Mutating a nanobody against a bacterial ATP-binding protein

The target is an ATP-binding protein from the Terrabacteria group, possibly just one domain of it: MTTEASRMTRGKGPRVVVVGPCASGKTTLVENLKSVGVDARVSGQEHSAIRNLWQRLEPDVLIALDLDLETLRERRYPTWSAGLYDVQHRRLEEAFEAADVTIDTSETPEEDVLEVALAVIAHYRASSE

The starting binder is a nanobody, numbered sequentially along its chain: QVQLVESGGGLVQAGGSLRLSCAASGSSIDGNAMGWYRQAPGKERELVAAIRTLSILKYADSVKGRFTISRDNAKNTVYLQMNSLKPEDTAVYYCNFKEIYRRGKYYRVNSYWGKGTPVTVSS

Predicted starting complex, target first:
Amino acid sequence: MTTEASRMTRGKGPRVVVVGPCASGKTTLVENLKSVGVDARVSGQEHSAIRNLWQRLEPDVLIALDLDLETLRERRYPTWSAGLYDVQHRRLEEAFEAADVTIDTSETPEEDVLEVALAVIAHYRASSE
Amino acid sequence: QVQLVESGGGLVQAGGSLRLSCAASGSSIDGNAMGWYRQAPGKERELVAAIRTLSILKYADSVKGRFTISRDNAKNTVYLQMNSLKPEDTAVYYCNFKEIYRRGKYYRVNSYWGKGTPVTVSS
Repeated sequence: MTTEASRMTRGKGPRVVVVGPCASGKTTLVENLKSVGVDARVSGQEHSAIRNLWQRLEPDVLIALDLDLETLRERRYPTWSAGLYDVQHRRLEEAFEAADVTIDTSETPEEDVLEVALAVIAHYRASSE
Repeated sequence: QVQLVESGGGLVQAGGSLRLSCAASGSSIDGNAMGWYRQAPGKERELVAAIRTLSILKYADSVKGRFTISRDNAKNTVYLQMNSLKPEDTAVYYCNFKEIYRRGKYYRVNSYWGKGTPVTVSS
């Protein structure tokens, strides 16, 4: 019996959870997915010493967005240290291992990131029938 | 290898209509993003209309209500119906196909483009 209120009230799914280091585009992807009716959430896993915090959002699909340090510095944080970058990646290790999809946003334009996410959602919906 | 062949362009008077076709080969368009872009002389290529994954439609504001994108999966073809044409619609129109592929755990996108079909709208 599913007794969790969030499970009983969930739509068709999937619940999409997005992880990634700072400046990887998590918020933008989630906002774009929401605008087309997808239940999408950002996880703050890159800020958490609890390695599996992302699991509390109960993802059906886990999307990992990655970027290199040079791109992070160009986008938002010009003085971001290599140490801080490495700390965030260590916090993300379990999420990246578990991810259904990983997208390198250093090389992938924002509109293409969205198309990949939509394709993964379409595949999930087809296989859950 | 994905190939895209556009057709249906030409010269038309303002207020007229054209229907563009883009026939794809080498991959199925079913479930994939397809779109039409245009480029006028001296301007950057701009999105006109797209069928995104999950059949989500997007139109440029300048063409909403006048243009309609559609597809026929059996013919592996996407269409752009252009009504109430204006001289500012004059451009080369390009078909775009976005192929999503996986390398290891990473997903990536290839964009394929047709050679374009010119559209001229005279006043």

All structures and binding changes described here are computational predictions, not experimental observations.

What happens when the binder changes from A to G at position 33, in CDR1, and from R to Y at position 102, in CDR3? The pair is expected to help a great deal. R102 has no lasting contact with the target, whereas Y102 hydrogen bonds to the backbone of the target's D100 and lies against its V101, A119, V120 and H123. An aromatic ring plausibly suits that largely nonpolar patch. G33 only grazes the target's E115, which A33 rests on. The tyrosine is the more obvious explanation, but the mutations arrive together, so neither can claim the gain. This mutant becomes the reference, the design that new mutants are built on and compared with.

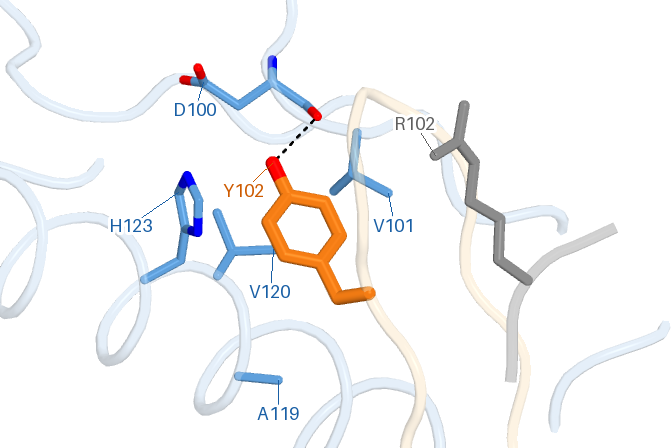
R to Y at position 102 by the target's D100, V101, A119, V120 and H123, with the old binder laid onto the new pose, the old side chain gray, the new one orange and target residues blue. Each close-up shows one of several predicted models, with close polar atoms joined by dashes; some don't hold up in repeat predictions, and the text doesn't count them.

How about R to Y at position 52, in CDR2? It is expected to make little difference. Both side chains lie against the target's L114, E115 and L118, which suggests that covering this surface matters more than carrying a positive charge. The reference keeps R52.

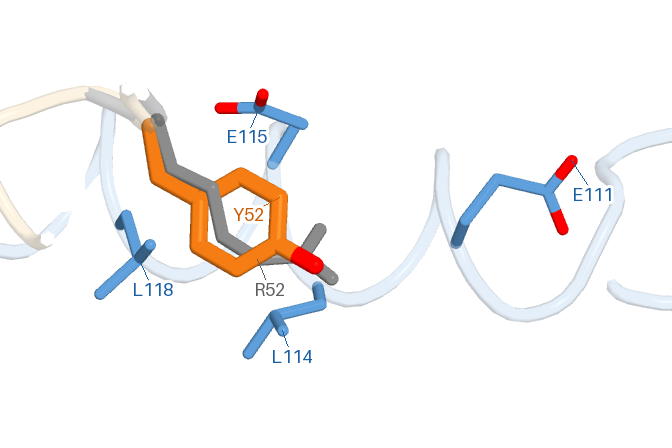
R to Y at position 52, with the target's E111, L114, E115 and L118.

What do I to K at position 100 and V to R at position 109 do in CDR3? They are expected to hurt badly. In the reference, the binder's I100 rests against the target's E115 and its V109 against D112. Positive charges might seem natural partners for those acids, yet the mutant has no reliable predicted pose, so contacts cannot explain the loss. Both mutations are dropped.

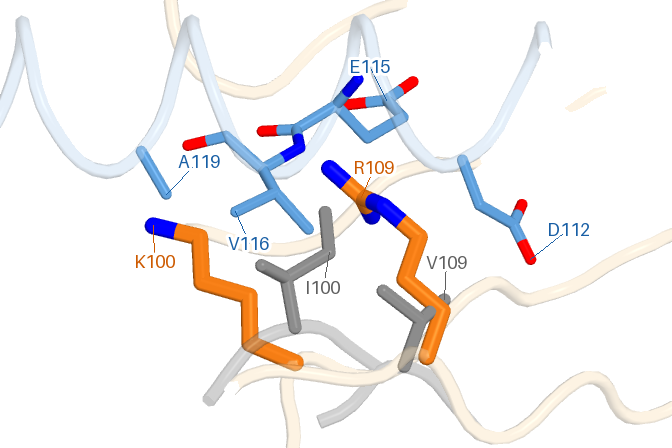
V to R at position 109 and I to K at position 100, laid onto the earlier design's pose, with the target's D112, E115, V116 and A119.

And T to V at position 53, in CDR2? This is expected to help. Valine has nearly the shape of threonine, with a methyl in place of the hydroxyl. It gives up the side-chain hydrogen bond to the target's E115 but keeps the backbone one, and still touches L118. The binder's L54 now also reaches the target's L118, and its I100 reaches V116. Snugger nonpolar packing seems to outweigh the lost bond. V53 joins the reference.

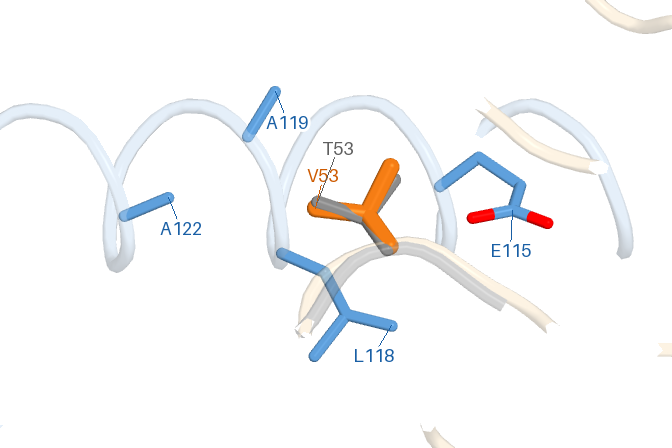
T to V at position 53, with the target's E115, L118, A119 and A122.

What if L to I at position 54 comes with Y to R at position 102? This mutant is expected to hurt binding severely. L54 spans the target's L118, I121 and A122, while isoleucine, which branches closer to the backbone, reaches only A122. R102 holds none of the tyrosine's contacts. Two nonpolar patches lose cover at once, and either could account for the result. The reference stands.

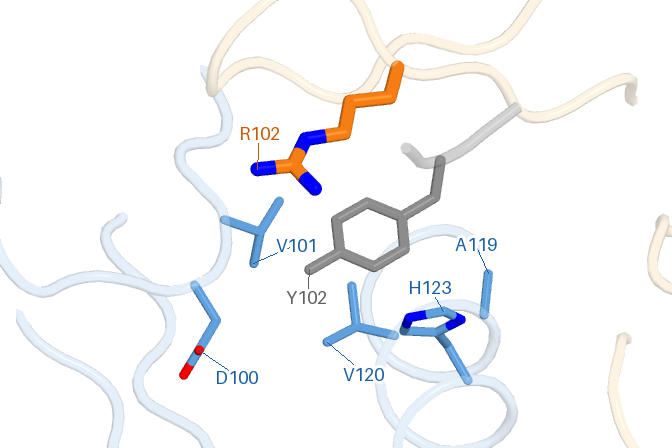
Y to R at position 102, with the target's D100, V101, A119, V120 and H123.

How does Y to R at position 102 fare alongside G to D at position 104? A large loss is expected here too. R102 merely brushes the target's D100. The binder's G104 hardly meets that residue, and the aspartate replacing it finds no stable partner. Removing Y102 is common to this mutant and the previous one, which points to the tyrosine without isolating it. Neither mutation is kept.

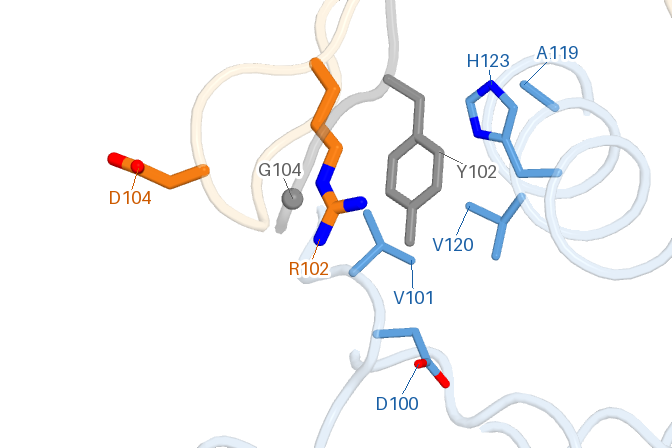
Y to R at position 102 and G to D at position 104, with the target's D100, V101, A119, V120 and H123.

What does Y to E at position 107, in CDR3, do? On its own, it is expected to hurt greatly. Y107 nestles against the target's V101, I103 and V116, and hydrogen bonds to T108 and the backbone of D104. Glutamate keeps only V101 and V116. The site, between a target strand and helix, appears to want a large ring with a polar tip, and a negative charge is probably unwelcome on an already acidic surface. Y107 stays.

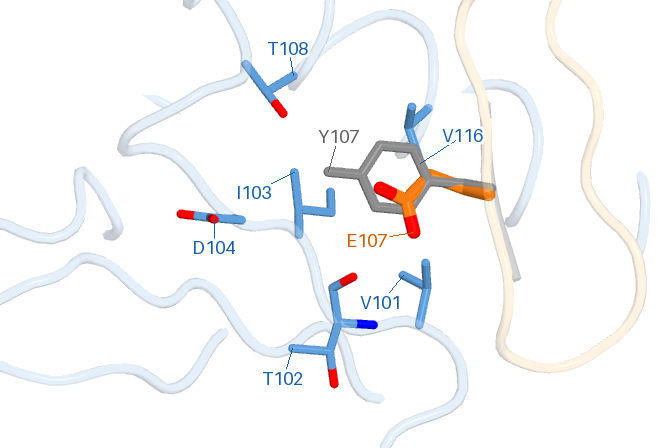
Y to E at position 107, with the target's V101, T102, I103, D104, T108 and V116.

What about V to H at position 53 with Y to T at position 107? Together they are expected to hurt a lot. H53 hydrogen bonds to the target's E115 and touches L118 and A119, but lacks valine's backbone bond. T107 pairs its backbone with the target's T102, yet loses I103, D104 and T108, presumably because it is too short. The binder's Y102 also lets go of the target's D100. The blame cannot be divided, and the reference is unchanged.

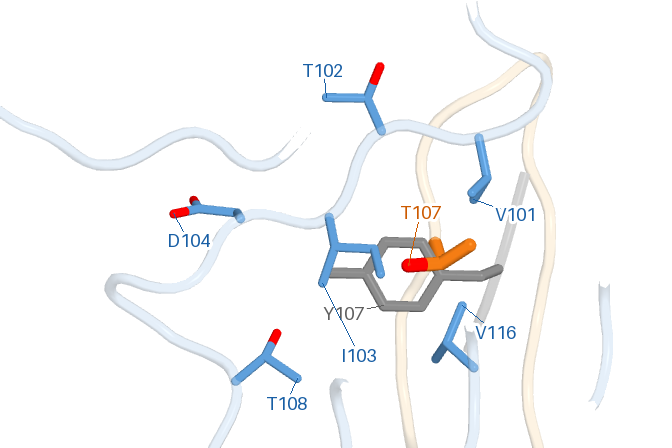
Y to T at position 107, with the target's V101, T102, I103, D104, T108 and V116.

Where do R to P at position 52 and Y to F at position 107 lead? The pair is expected to hurt heavily. No trustworthy pose emerges, so any explanation is a guess. Proline could distort CDR2, and it cannot form the salt bridge that R52 makes with the target's E111 in the current reference. Phenylalanine keeps the ring of Y107 but lacks its hydroxyl. Both are set aside.

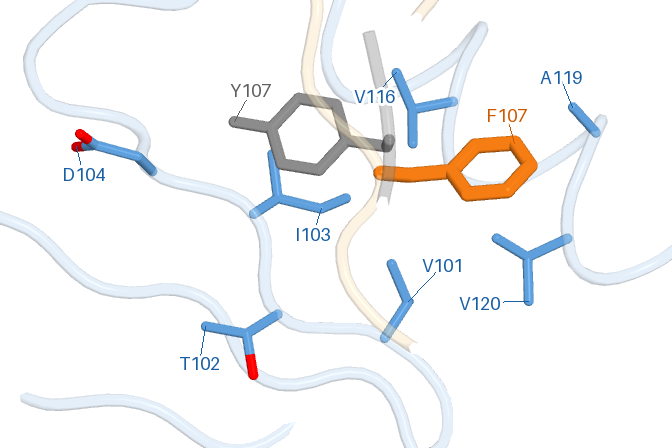
Y to F at position 107, with the target's V101, T102, I103, D104, V116, A119 and V120.

How does the binder take V to R at position 53? This single mutation is expected to do substantial harm. R53 touches the target's L118 and A119, but the backbone hydrogen bond to E115 disappears, and the binder's L54 slips off L118. A new salt bridge from the binder's R52 to the target's E115 does not make up for it. A long side chain probably crowds a spot that fits a compact one, so V53 remains.

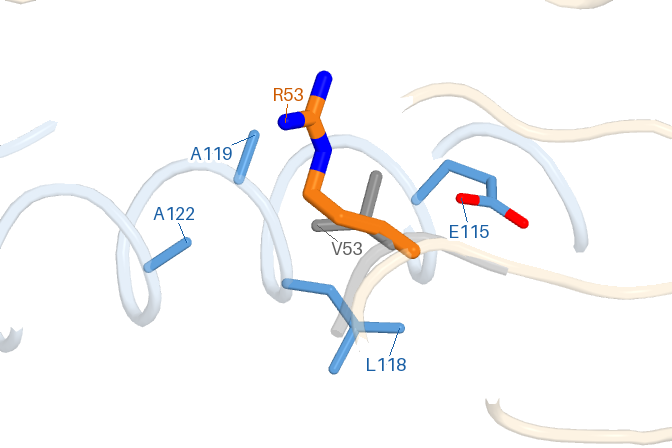
V to R at position 53, with the target's E115, L118, A119 and A122.

What comes of K to N at position 105 and Y to Q at position 107, both in CDR3? They are expected to hurt considerably. K105 hydrogen bonds to the backbone of the target's E97, while N105 only skims T102. Q107 behaves like the threonine, keeping the target's V101 and V116 and pairing with the backbone of T102, but missing I103, D104 and T108. That backbone pairing seems a poor trade for the tyrosine's contacts, though either mutation may contribute. Neither is carried forward.

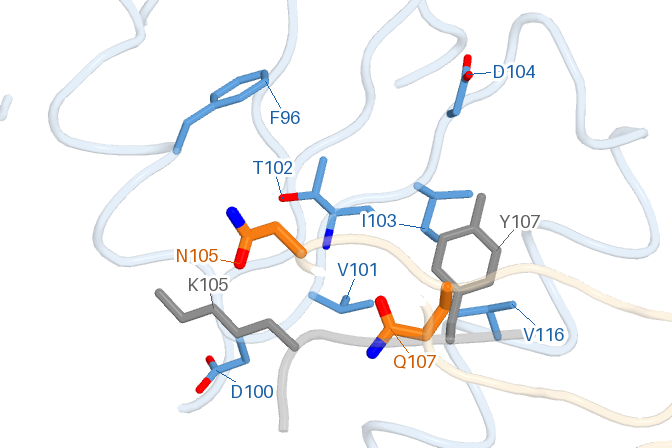
Y to Q at position 107 and K to N at position 105, with the target's F96, D100, V101, T102, I103, D104 and V116.

What is the effect of L to Y at position 54? It is expected to hurt sharply. The tyrosine keeps the target's I121 and A122 and extends to R125, but leaves L118. Next door, the binder's V53 loses its backbone hydrogen bond to the target's E115. The ring may shift CDR2 along the helix, away from where leucine's shape holds it. The reference retains L54.

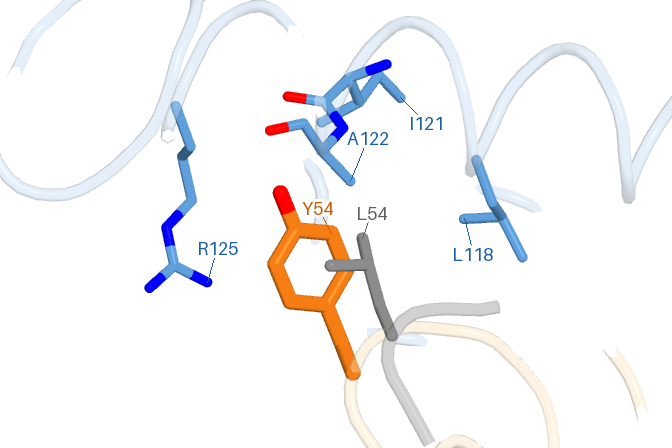
L to Y at position 54, with the target's L118, I121, A122 and R125.

What follows from I to T at position 100 with Y to F at position 102? This combination is expected to hurt a great deal. T100 keeps the target's V116 and trades E115 for A119. F102 still covers the target's V101, A119 and V120 and adds V116, but loses H123 and the hydrogen bond to the backbone of D100. The missing hydroxyl may matter, as may the smaller, more polar residue at position 100. Both are discarded.

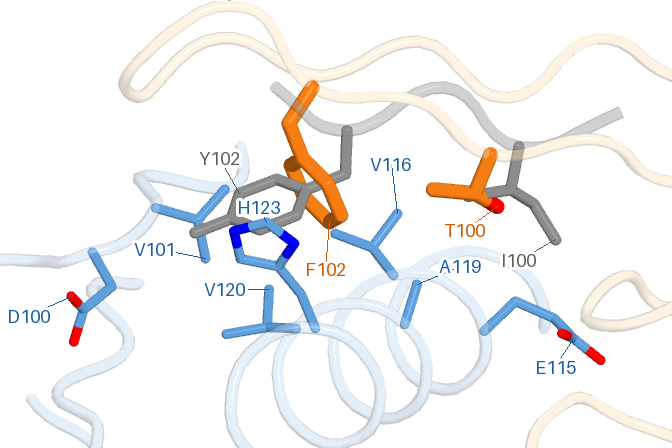
Y to F at position 102 and I to T at position 100, with the target's D100, V101, E115, V116, A119, V120 and H123.

What about V to M at position 109? It is expected to hurt, though more moderately. Methionine touches the target's D112 just as valine does, but the binder's Y107 loses its hydrogen bonds to the target's D104 and T108, and its I100 moves from V116 to A119. The longer side chain may be nudging its neighbors out of place. V109 stays.

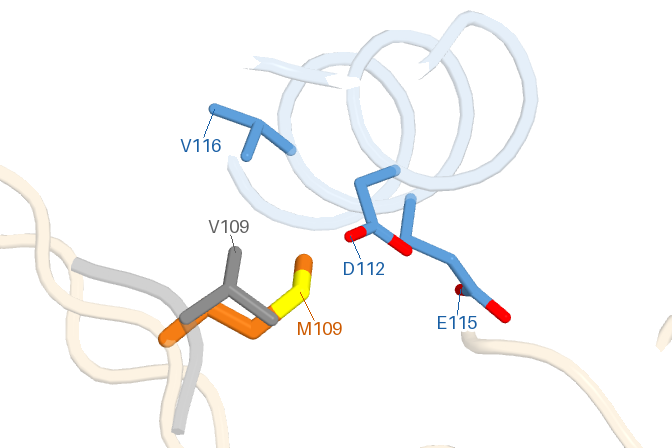
V to M at position 109, with the target's D112, E115 and V116.

How do V to K at position 53 and K to F at position 105 work out? They are expected to hurt binding badly. K53 preserves valine's contacts and adds the target's A119, so contacts reveal no fault there, although it is long and charged like the arginine. F105 leans on the target's D100 and has no side-chain donor for the backbone of E97. Either could be responsible, and the reference holds.

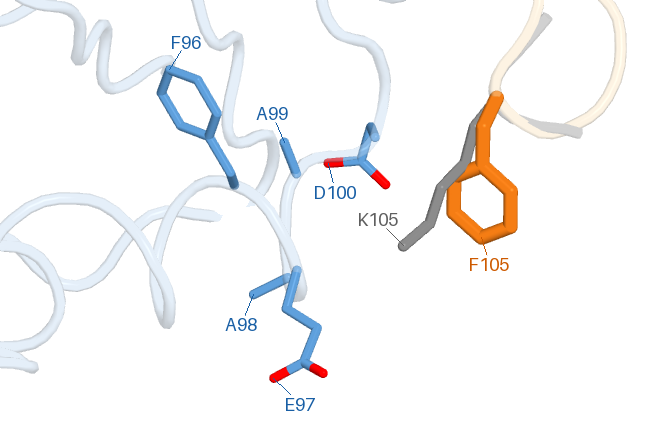
K to F at position 105, with the target's F96, E97, A98, A99 and D100.

What happens with I to L at position 56, in CDR2, and Y to R at position 107? This mutant is expected to hurt severely. In the reference, I56 sits against the target's V36 and L118. The mutant settles into no dependable pose, which leaves the cause open. The result fits the other replacements of Y107 but says little about leucine at position 56. Neither mutation is adopted.

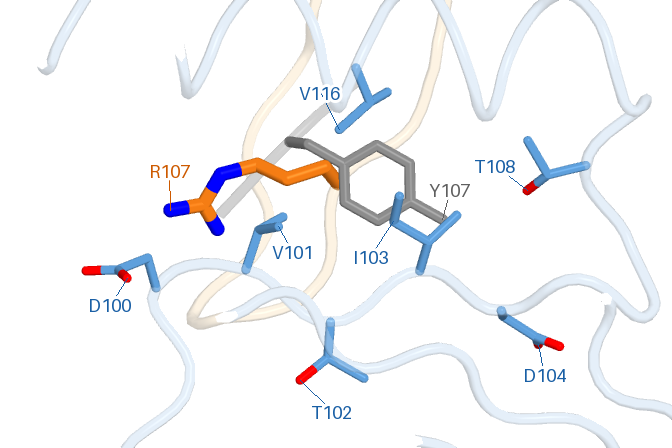
Y to R at position 107, with the target's D100, V101, T102, I103, D104, T108 and V116.

What does K to N at position 105 do by itself? It is expected to hurt, by a clear but moderate amount. N105 hydrogen bonds to the target's T102 instead of the backbone of E97, and the binder's Y102 loses some contact with the target's D100. Lysine's reach and charge probably suit the backbone carbonyls at the end of this target helix. The larger loss when Q107 is also present suggests that the glutamine adds harm of its own. K105 is retained.

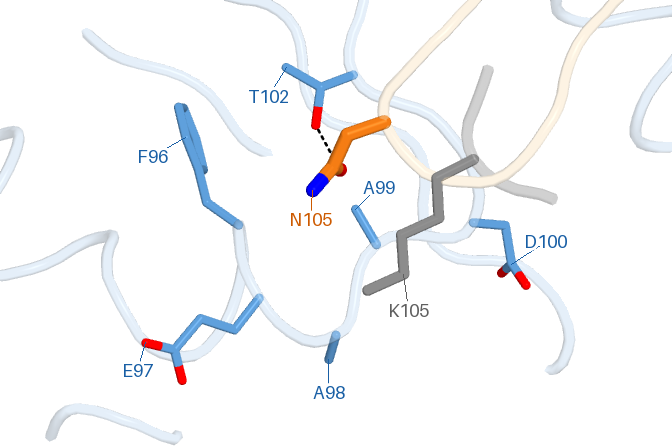
K to N at position 105, with the target's F96, E97, A98, A99, D100 and T102.

And G to S at position 33 with R to L at position 52? These are expected to help. Where glycine scarcely meets the target's E115, serine hydrogen bonds to it. L52 gives up the salt bridge to the target's E111 and the contact with L114, keeps E115 and picks up L118. A small donor for the glutamate and a nonpolar partner for the leucine both make chemical sense, but their shares of the gain are unknown. This mutant becomes the reference.

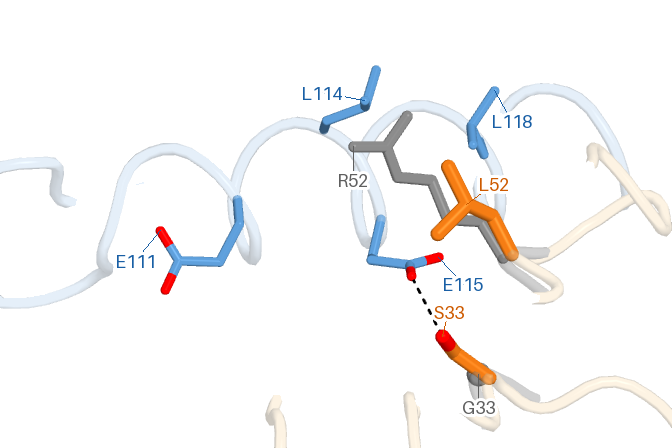
R to L at position 52 and G to S at position 33, with the target's E111, L114, E115 and L118.

That reference is the best design overall. It differs from the start by S33, L52, V53 and Y102, has a confidently modelled interface, and is predicted to bind far better: QVQLVESGGGLVQAGGSLRLSCAASGSSIDGNSMGWYRQAPGKERELVAAILVLSILKYADSVKGRFTISRDNAKNTVYLQMNSLKPEDTAVYYCNFKEIYYRGKYYRVNSYWGKGTPVTVSS

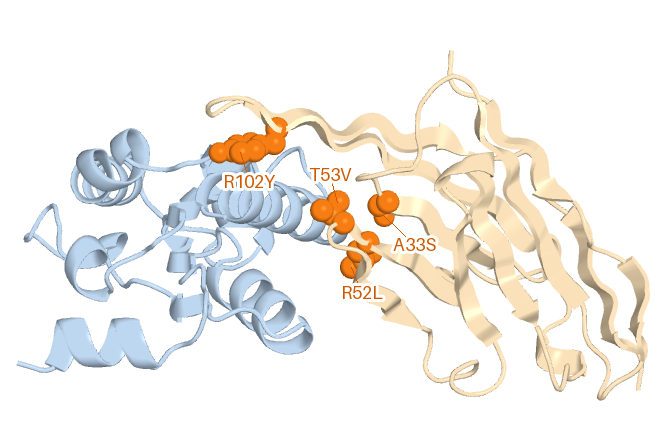
The whole final complex, with the target pale blue, the binder pale orange and the side chains that differ from the start as orange spheres.

For this target, the predictions favor close nonpolar packing along the helix from its D112 to H123 and the neighboring strand, secured by well-placed hydrogen bonds. In CDR3 they favor tyrosines at binder positions 102 and 107, whose rings cover nonpolar surface while they bond to the target's D100, D104 and T108. Around these, the favored binder keeps I100 and a compact V109, with K98 forming a salt bridge to the target's D112 and K105 reaching the backbone of E97.

In CDR2 the predictions favor aliphatic side chains around the target's L118: a small V53, L54, the original I56, and L52, which succeeds in combination with a CDR1 serine at position 33 that bonds to the target's E115. They argue against replacing either CDR3 tyrosine, shortening K105, or adding bulk at binder positions 53, 54 and 109. Nor do they reward adding positive charge just because the target is acidic, since every mutant that introduces a lysine or arginine is expected to hurt.